Interviewer: The target is the DUF4913 domain-containing protein from Rothia: MSENEDAQQEQEPATIFPNAGEFVHSWLLQVINRKVNSRETFWCAQWWKHPEAVCRLTALWLSWEAAREDPTSLASWWRDQADYHMSVLMSSTGPFRYCEDGEHNSARYAREAFPIQDPPAGIFDLLG

The starting design is a 67-residue minibinder: SRKERKRELMREITRIWMALVREYVREARAEGRKPSWDDFYRKGEGLPEYKRGERYADELERLMKAS

A model of the two together, with the target as the first chain:
Amino acid sequence: MSENEDAQQEQEPATIFPNAGEFVHSWLLQVINRKVNSRETFWCAQWWKHPEAVCRLTALWLSWEAAREDPTSLASWWRDQADYHMSVLMSSTGPFRYCEDGEHNSARYAREAFPIQDPPAGIFDLLG
Amino acid sequence: SRKERKRELMREITRIWMALVREYVREARAEGRKPSWDDFYRKGEGLPEYKRGERYADELERLMKAS
């Protein structure tokens, strides 16, 4: 598993930002100006404490890096990537839903579970 | 330096979270379940790797507040 991962650190890659955190703080949150009121829309000042947010914002960063040199790709990126992921993150049902006044509240992410029932045997065989 | 440490922490946090999510999704699909974030958090809270991610995230927060 641990191969030559350290060998790349200082030579590549040719990205504008060195990681998702720099992308988010240096550019994304400076460009985006959307309502955050901790009632309808949410944001967390410590977003890196949310695995979902890190995964989504890392995907957003990397897709931006792929799109940044082509204006048509960049326009699609705003529509298809940025607007989608930001709306999920900021949603009252999203990962920041318990971050009151923009501050992380790890105690509020206590157990939530979907209701689960075992399906009857074979019922999904007809679906696919 | 603090800048280099922040970069390193963000990289490690990302690696940890993405690896945990990838493994969770693989297991959920093998068991015929739909993956979900709530289920991921519940199953992950006790894992040593999850706790390591949390510790790195706490360190990054401290560095972000100091600068």
């Amino acid at each position: 598993m641990s191969e030559n991962e350290d060998a790349q650190q200082e030579q590549e890659p040719a990205t504008i930002f060195p990681n998702a955190g720099e992308f988010v703080h240096s550019w994304l949150l400076q460009v985006i100006n959307r309502k955050v009121n901790s009632r309808e829309t949410f944001w967390c000042a410590q977003w890196w404490k949310h695995p979902e947010a890190v995964c989504r914002l890392t995907a957003l960063w990397l897709s931006w890096e792929a799109a940044r040199e082509d204006p048509t790709s960049l326009a699609s990126w705003w529509r298809d990537q940025a607007d989608y992921h930001m709306s999920v993150l900021m949603s009252s049902t999203g990962p920041f839903r318990y971050c009151e006044d923009g501050e992380h509240n790890s105690a509020r992410y206590a157990r939530e579970a979907f209701p689960i029932q075992d399906p009857p045997a074979g019922i999904f065989d007809l679906l696919g | 330096s603090r800048k280099e440490r922040k970069r390193e922490l963000m990289r490690e946090i990302t690696r940890i979270w993405m690896a945990l999510v990838r493994e969770y999704v693989r297991e959920a699909r093998a068991e015929g379940r739909k993956p979900s974030w709530d289920d991921f958090y519940r199953k992950g809270e006790g894992l040593p790797e999850y706790k390591r991610g949390e510790r790195y995230a706490d360190e990054l927060e401290r560095l972000m507040k100091a600068s």

All structures and binding outcomes here are computed predictions, not measurements.

What does the first round, A57V+E61Y in the binder's third helix, do?

Designer: Computed binding goes down. Originally, A57 packs against target K49 and hydrogen-bonds through its backbone to target W48, while E61 touches target Q46 and forms a salt bridge with K49. The variant has no reliable pose. Tyrosine cannot keep that bridge, and branched valine suits a helix less than alanine, so either could be responsible. The starting design remains the incumbent, the best so far.

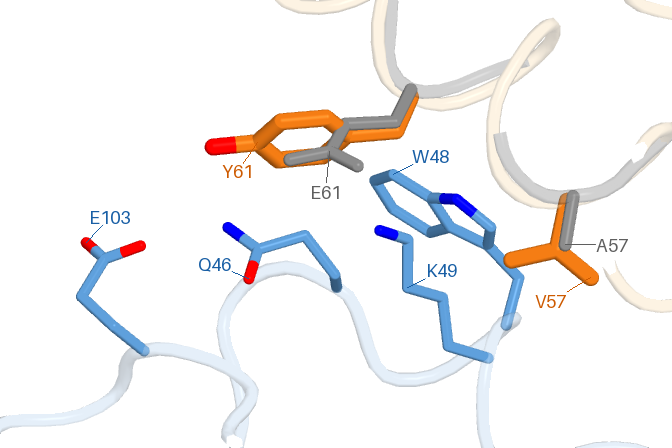
A57V+E61Y is laid onto the earlier pose, with old side chains gray, new ones orange, and target Q46, W48 and K49 blue. Each close-up shows one of several predicted models, with close polar atoms joined by dashes; a bond that most other predictions lack is treated as absent in the text.

Interviewer: What about M18Q+E61Q?

Designer: It ranks lower and is dropped. M18, in the binder's first helix, rests against target C55. Glutamine makes that position polar and removes the charge at 61, but the pose is uncertain and the two effects cannot be separated.

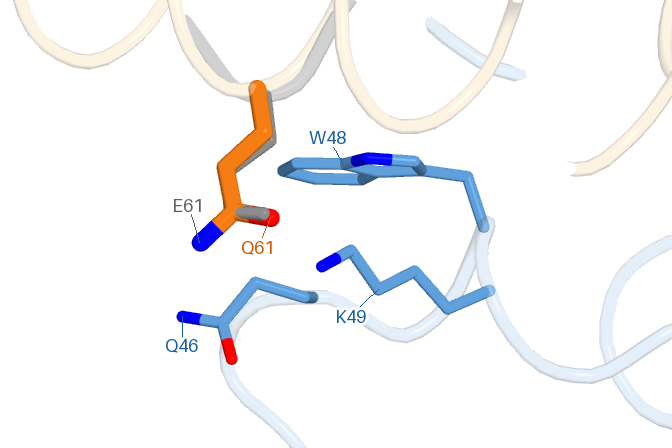
E61Q is overlaid on the earlier pose beside target Q46, W48 and K49.

Interviewer: And Y50F, in the third helix?

Designer: Computed binding goes up sharply, making this the incumbent. Binder Y50 lay against target P51, whereas phenylalanine, lacking the hydroxyl, has no consistent contact. Elsewhere, binder R7 gains a salt bridge to target E22, and binder W17 a hydrogen bond to the backbone of target W48. Binder S36 and W37 lose their packing against target F114 and C55, and binder Y41 its hydrogen bond to the backbone of target E52. I infer that removing the hydroxyl lets the binder settle differently.

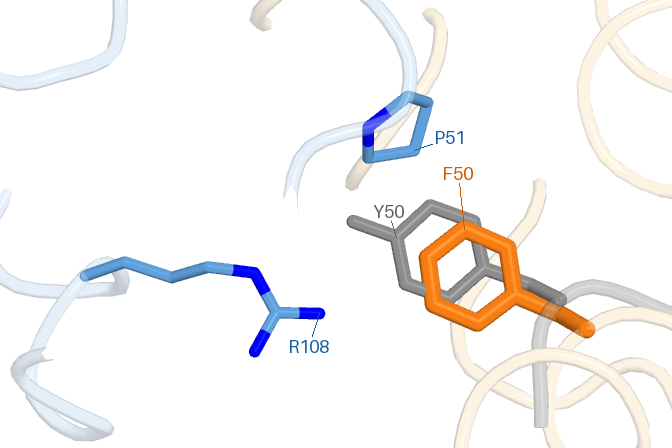
Y50F is shown with target P51 and R108.

Interviewer: With Y50F carried forward, how does W17Y fare?

Designer: It ranks far lower. In the first helix, W17 packs against target P51 and V54 as well as bonding to the W48 backbone. The variant cannot be placed with confidence; the smaller ring may fail to make both kinds of contact at once.

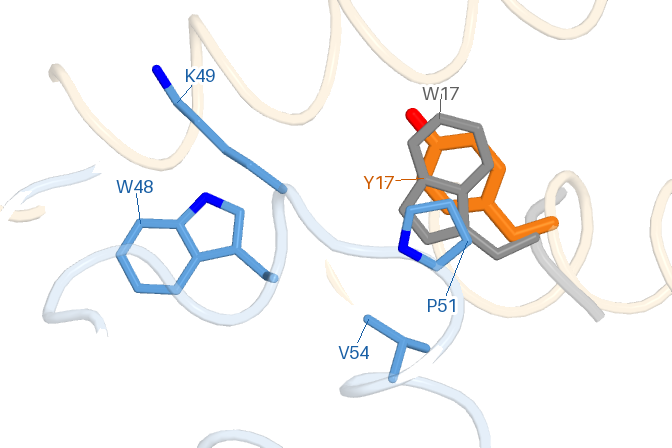
W17Y is laid onto the earlier pose near target W48, P51 and V54.

Interviewer: What happens with M10W+M18F, in the same helix?

Designer: The predicted effect is strongly negative, with no dependable pose. Binder M10 fits among target N19, G21, W47 and W48, and binder M18 now meets target T58. Rigid rings may not fit where flexible methionines do, though neither mutation is tested alone.

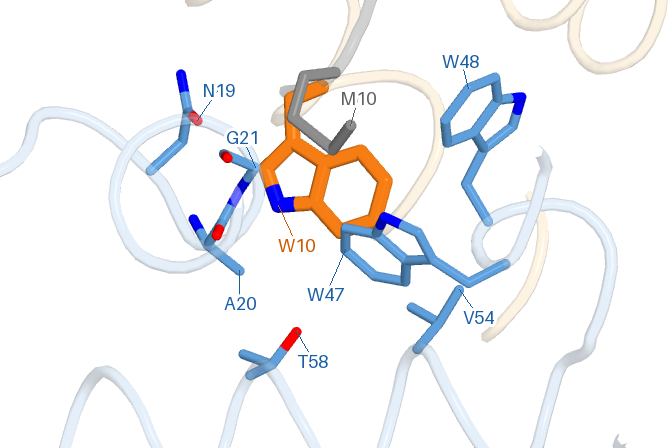
M10W appears among target N19, G21, W47 and W48.

Interviewer: How about M64K, in the third helix?

Designer: Computed binding goes down steeply. M64 lies against target W48. The new pose is unresolved, but a charged lysine is plausibly a poorer cover for that ring than nonpolar methionine.

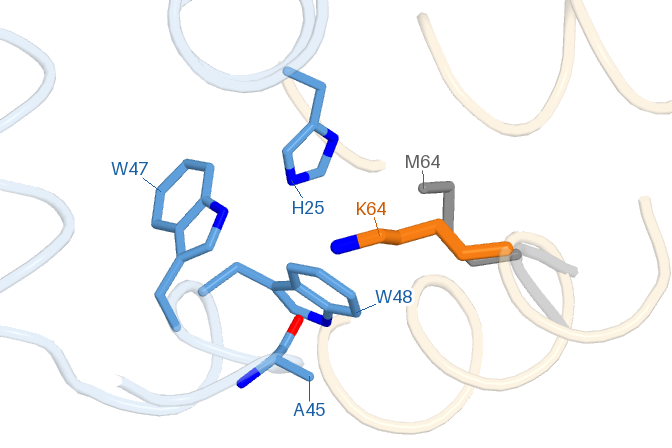
M64K is overlaid on the earlier pose near target H25, W47 and W48.

Interviewer: What does R22W do?

Designer: That variant ranks far lower and has no trustworthy pose. R22, in the first helix, leans on target L127. Arginine offers a flexible carbon chain while its charged tip can stay in water, an arrangement that bulky tryptophan probably cannot reproduce.

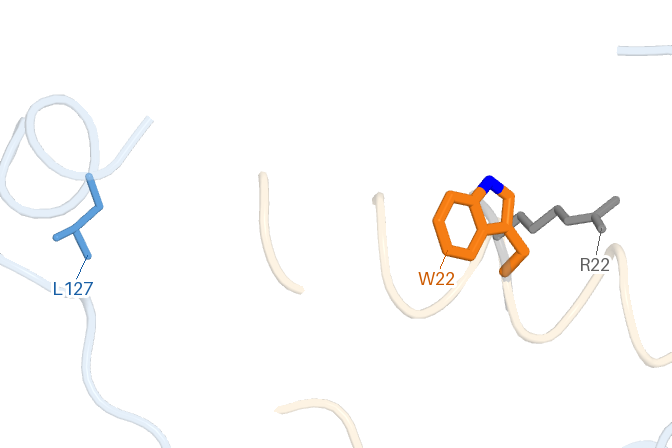
R22W is shown beside target L127.

Interviewer: And W37Y+Y41D, in the second helix?

Designer: The predicted effect is negative by a wide margin. W37 contacts target P51, E52 and F124 and hydrogen-bonds to E52, while Y41 also covers P51. With no clear new pose, I can only suggest that the pair gives up aromatic surface and brings a negative charge near E52.

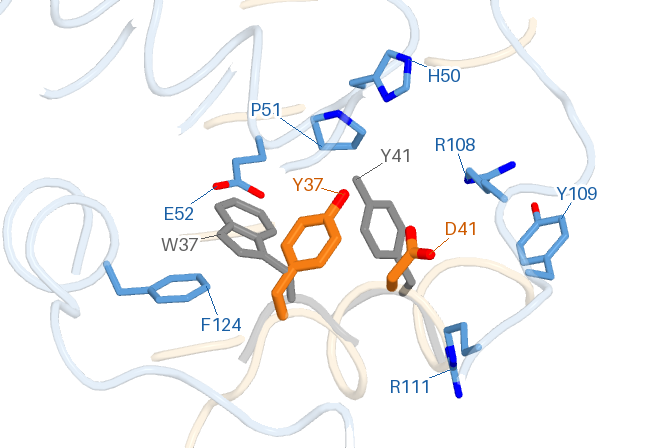
W37Y+Y41D is laid onto the earlier pose with target P51, E52, R108 and F124.

Interviewer: What about Y41F alone?

Designer: Computed binding goes far down, and the placement becomes uncertain. Phenylalanine keeps the ring that meets target P51, so the hydroxyl seems to matter. The incumbent's contacts do not show why.

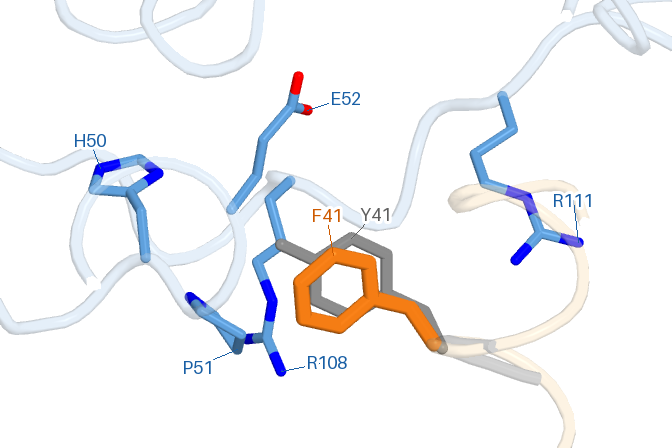
Y41F is overlaid on the earlier pose near target P51, E52 and R108.

Interviewer: How does the round with D38Q go?

Designer: It ranks much lower, without a settled pose. D38, in the second helix, only grazes target R97, R111, P115 and I116. Its negative charge might attract the two arginines, but such faint contacts are thin evidence.

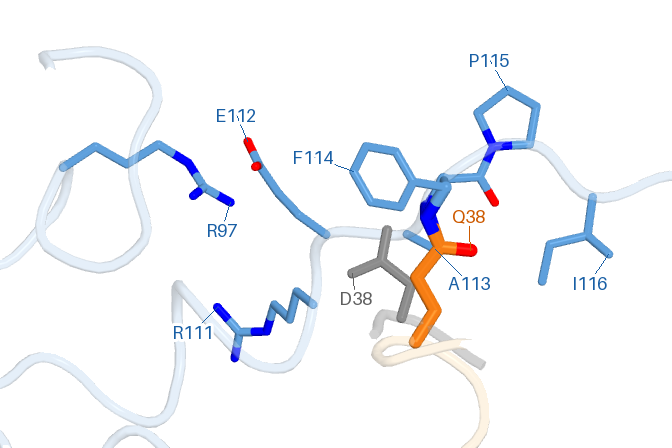
D38Q appears with target R97, R111, P115 and I116.

Interviewer: And W17F?

Designer: The predicted effect is strongly negative, so the incumbent still carries only Y50F. No reliable pose emerges. Phenylalanine has no side-chain donor for the backbone of target W48 and offers less surface to P51 and V54, either of which could explain the loss.

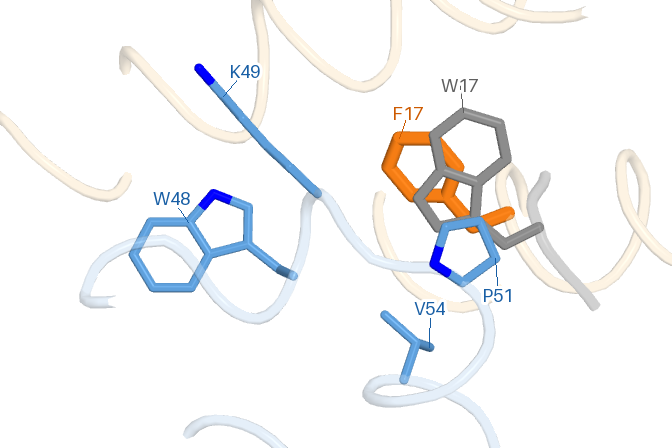
W17F is shown with target W48, P51 and V54.

Interviewer: What comes of R7D+E61S, in the first and third helices?

Designer: Computed binding goes up, and both mutations join the incumbent. R7 touched target P18 and formed a salt bridge with E22; D7 instead hydrogen-bonds to target N19, despite the like charge of E22 nearby. S61 gives up the bridge to target K49 and hydrogen-bonds to target Q46 and W48. Short polar side chains may suit these spots better than long charged ones, but neither mutation can take the credit alone.

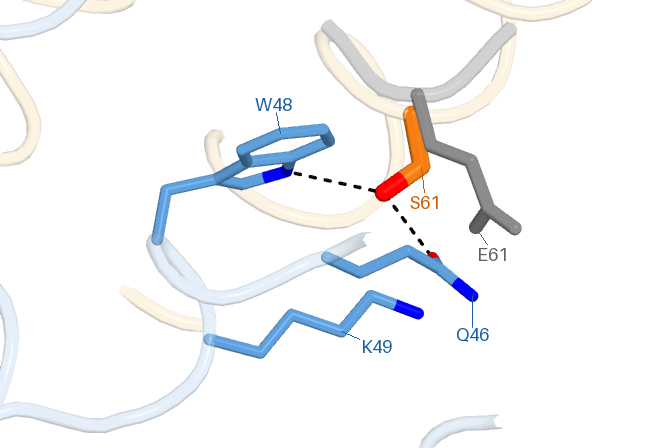
E61S is shown beside target Q46, W48 and K49.

Interviewer: And W37K+R42I, in the second helix?

Designer: Computed binding goes down heavily, with no dependable pose. W37 packs against and hydrogen-bonds to target E52, while binder R42 has no lasting target contact. Lysine could pair with E52 but lacks the broad ring, and isoleucine could strain the helix; their effects are not separated.

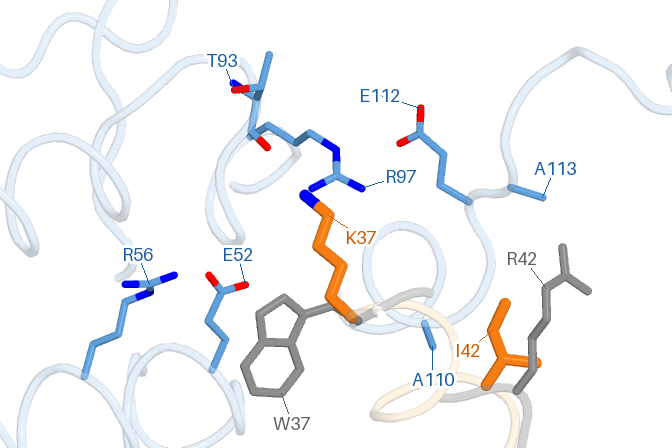
W37K+R42I is laid onto the earlier pose near target E52, R56 and R97.

Interviewer: What does W17Y do on this incumbent?

Designer: Computed binding is essentially unchanged, and W17 stays. Tyrosine keeps the packing against target P51 and V54 but loses the hydrogen bond to the W48 backbone. The same mutation was very costly earlier, so its effect appears to depend on the rest of the binder. Perhaps the bonds from binder D7 and S61 make this one dispensable.

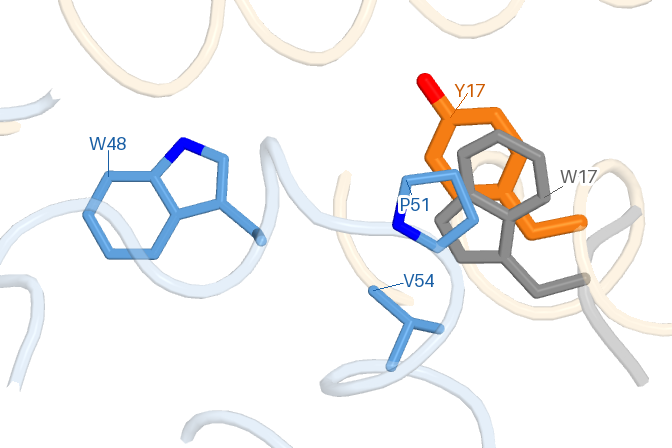
W17Y is shown beside target W48, P51 and V54.

Interviewer: What about I13N, in the first helix?

Designer: It ranks far lower and cannot be placed confidently. I13 only brushes target W48, which hardly explains the result. Isoleucine may support the binder's own fold, where polar asparagine, a poor helix former, would be disruptive.

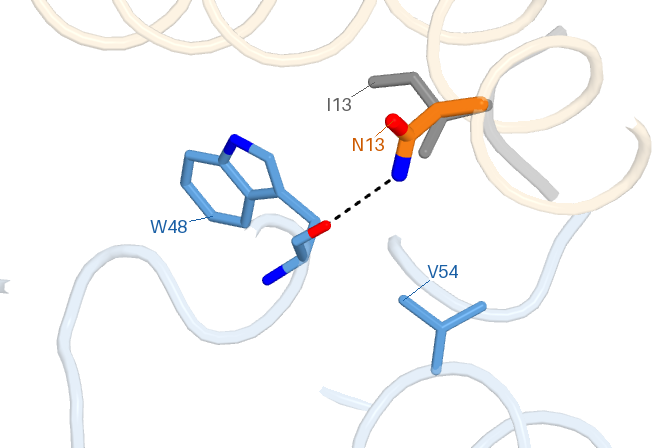
I13N appears near target W48 and V54.

Interviewer: How does G44S, in the second helix, fare?

Designer: It ranks higher and becomes the incumbent. Neither residue touches the target consistently, so direct contact does not explain it. Replacing flexible glycine may steady the helix.

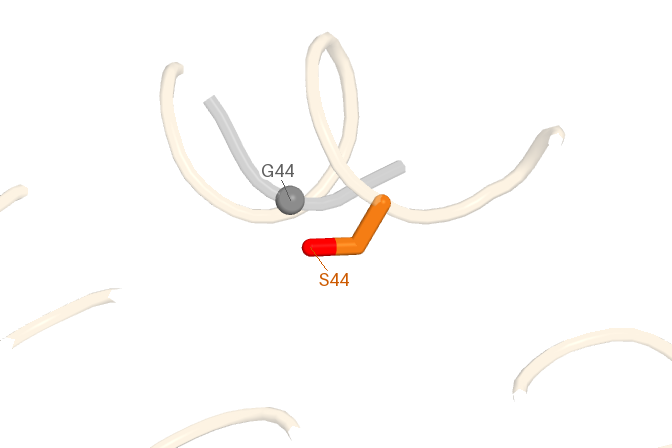
G44S is shown with no target residue close enough to draw.

Interviewer: Which design is best overall?

Designer: The one carrying R7D+G44S+Y50F+E61S, which ranks far higher than the start and has a confidently predicted interface: SRKERKDELMREITRIWMALVREYVREARAEGRKPSWDDFYRKSEGLPEFKRGERYADELSRLMKAS

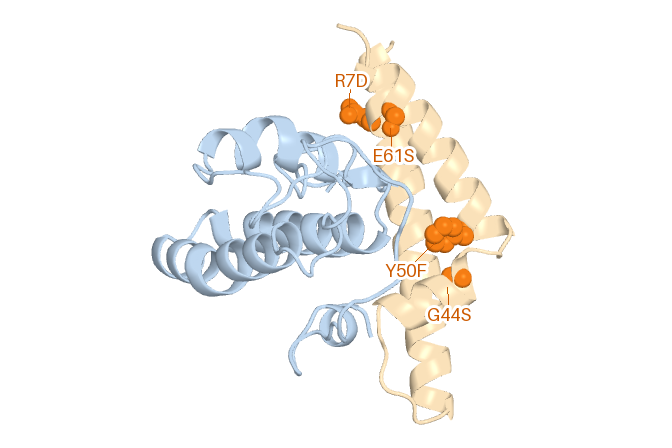
The final complex shows the target in pale blue, the binder in pale orange, and the side chains that differ from the start as orange spheres.

Interviewer: What does this target want from a binder?

Designer: The predictions favor aromatic rings around target P51, supplied in the final complex by binder W17, W37, F40, Y41 and F50. They prefer tyrosine at 41 but phenylalanine at 50. Tryptophans at 17 and 37 combine packing with hydrogen bonds to target W48 and E52, although tyrosine can serve at 17 alongside binder D7 and S61.

Nonpolar side chains extend that core: binder M10, L60 and M64 cover target W48, while binder V21, V25, P35 and W37 meet target F124. Among polar positions, the short D7 and S61 are favored as a pair, and binder R29, E54 and D58 form modelled salt bridges with target D125, R108 and K49, though no round tests those three.

The predictions argue against phenylalanine at binder position 17, tryptophan at 22, lysine at 64, and large rings at 10 and 18 together. They also favor keeping binder I13, D38 and S44, which matter despite having little or no contact with the target.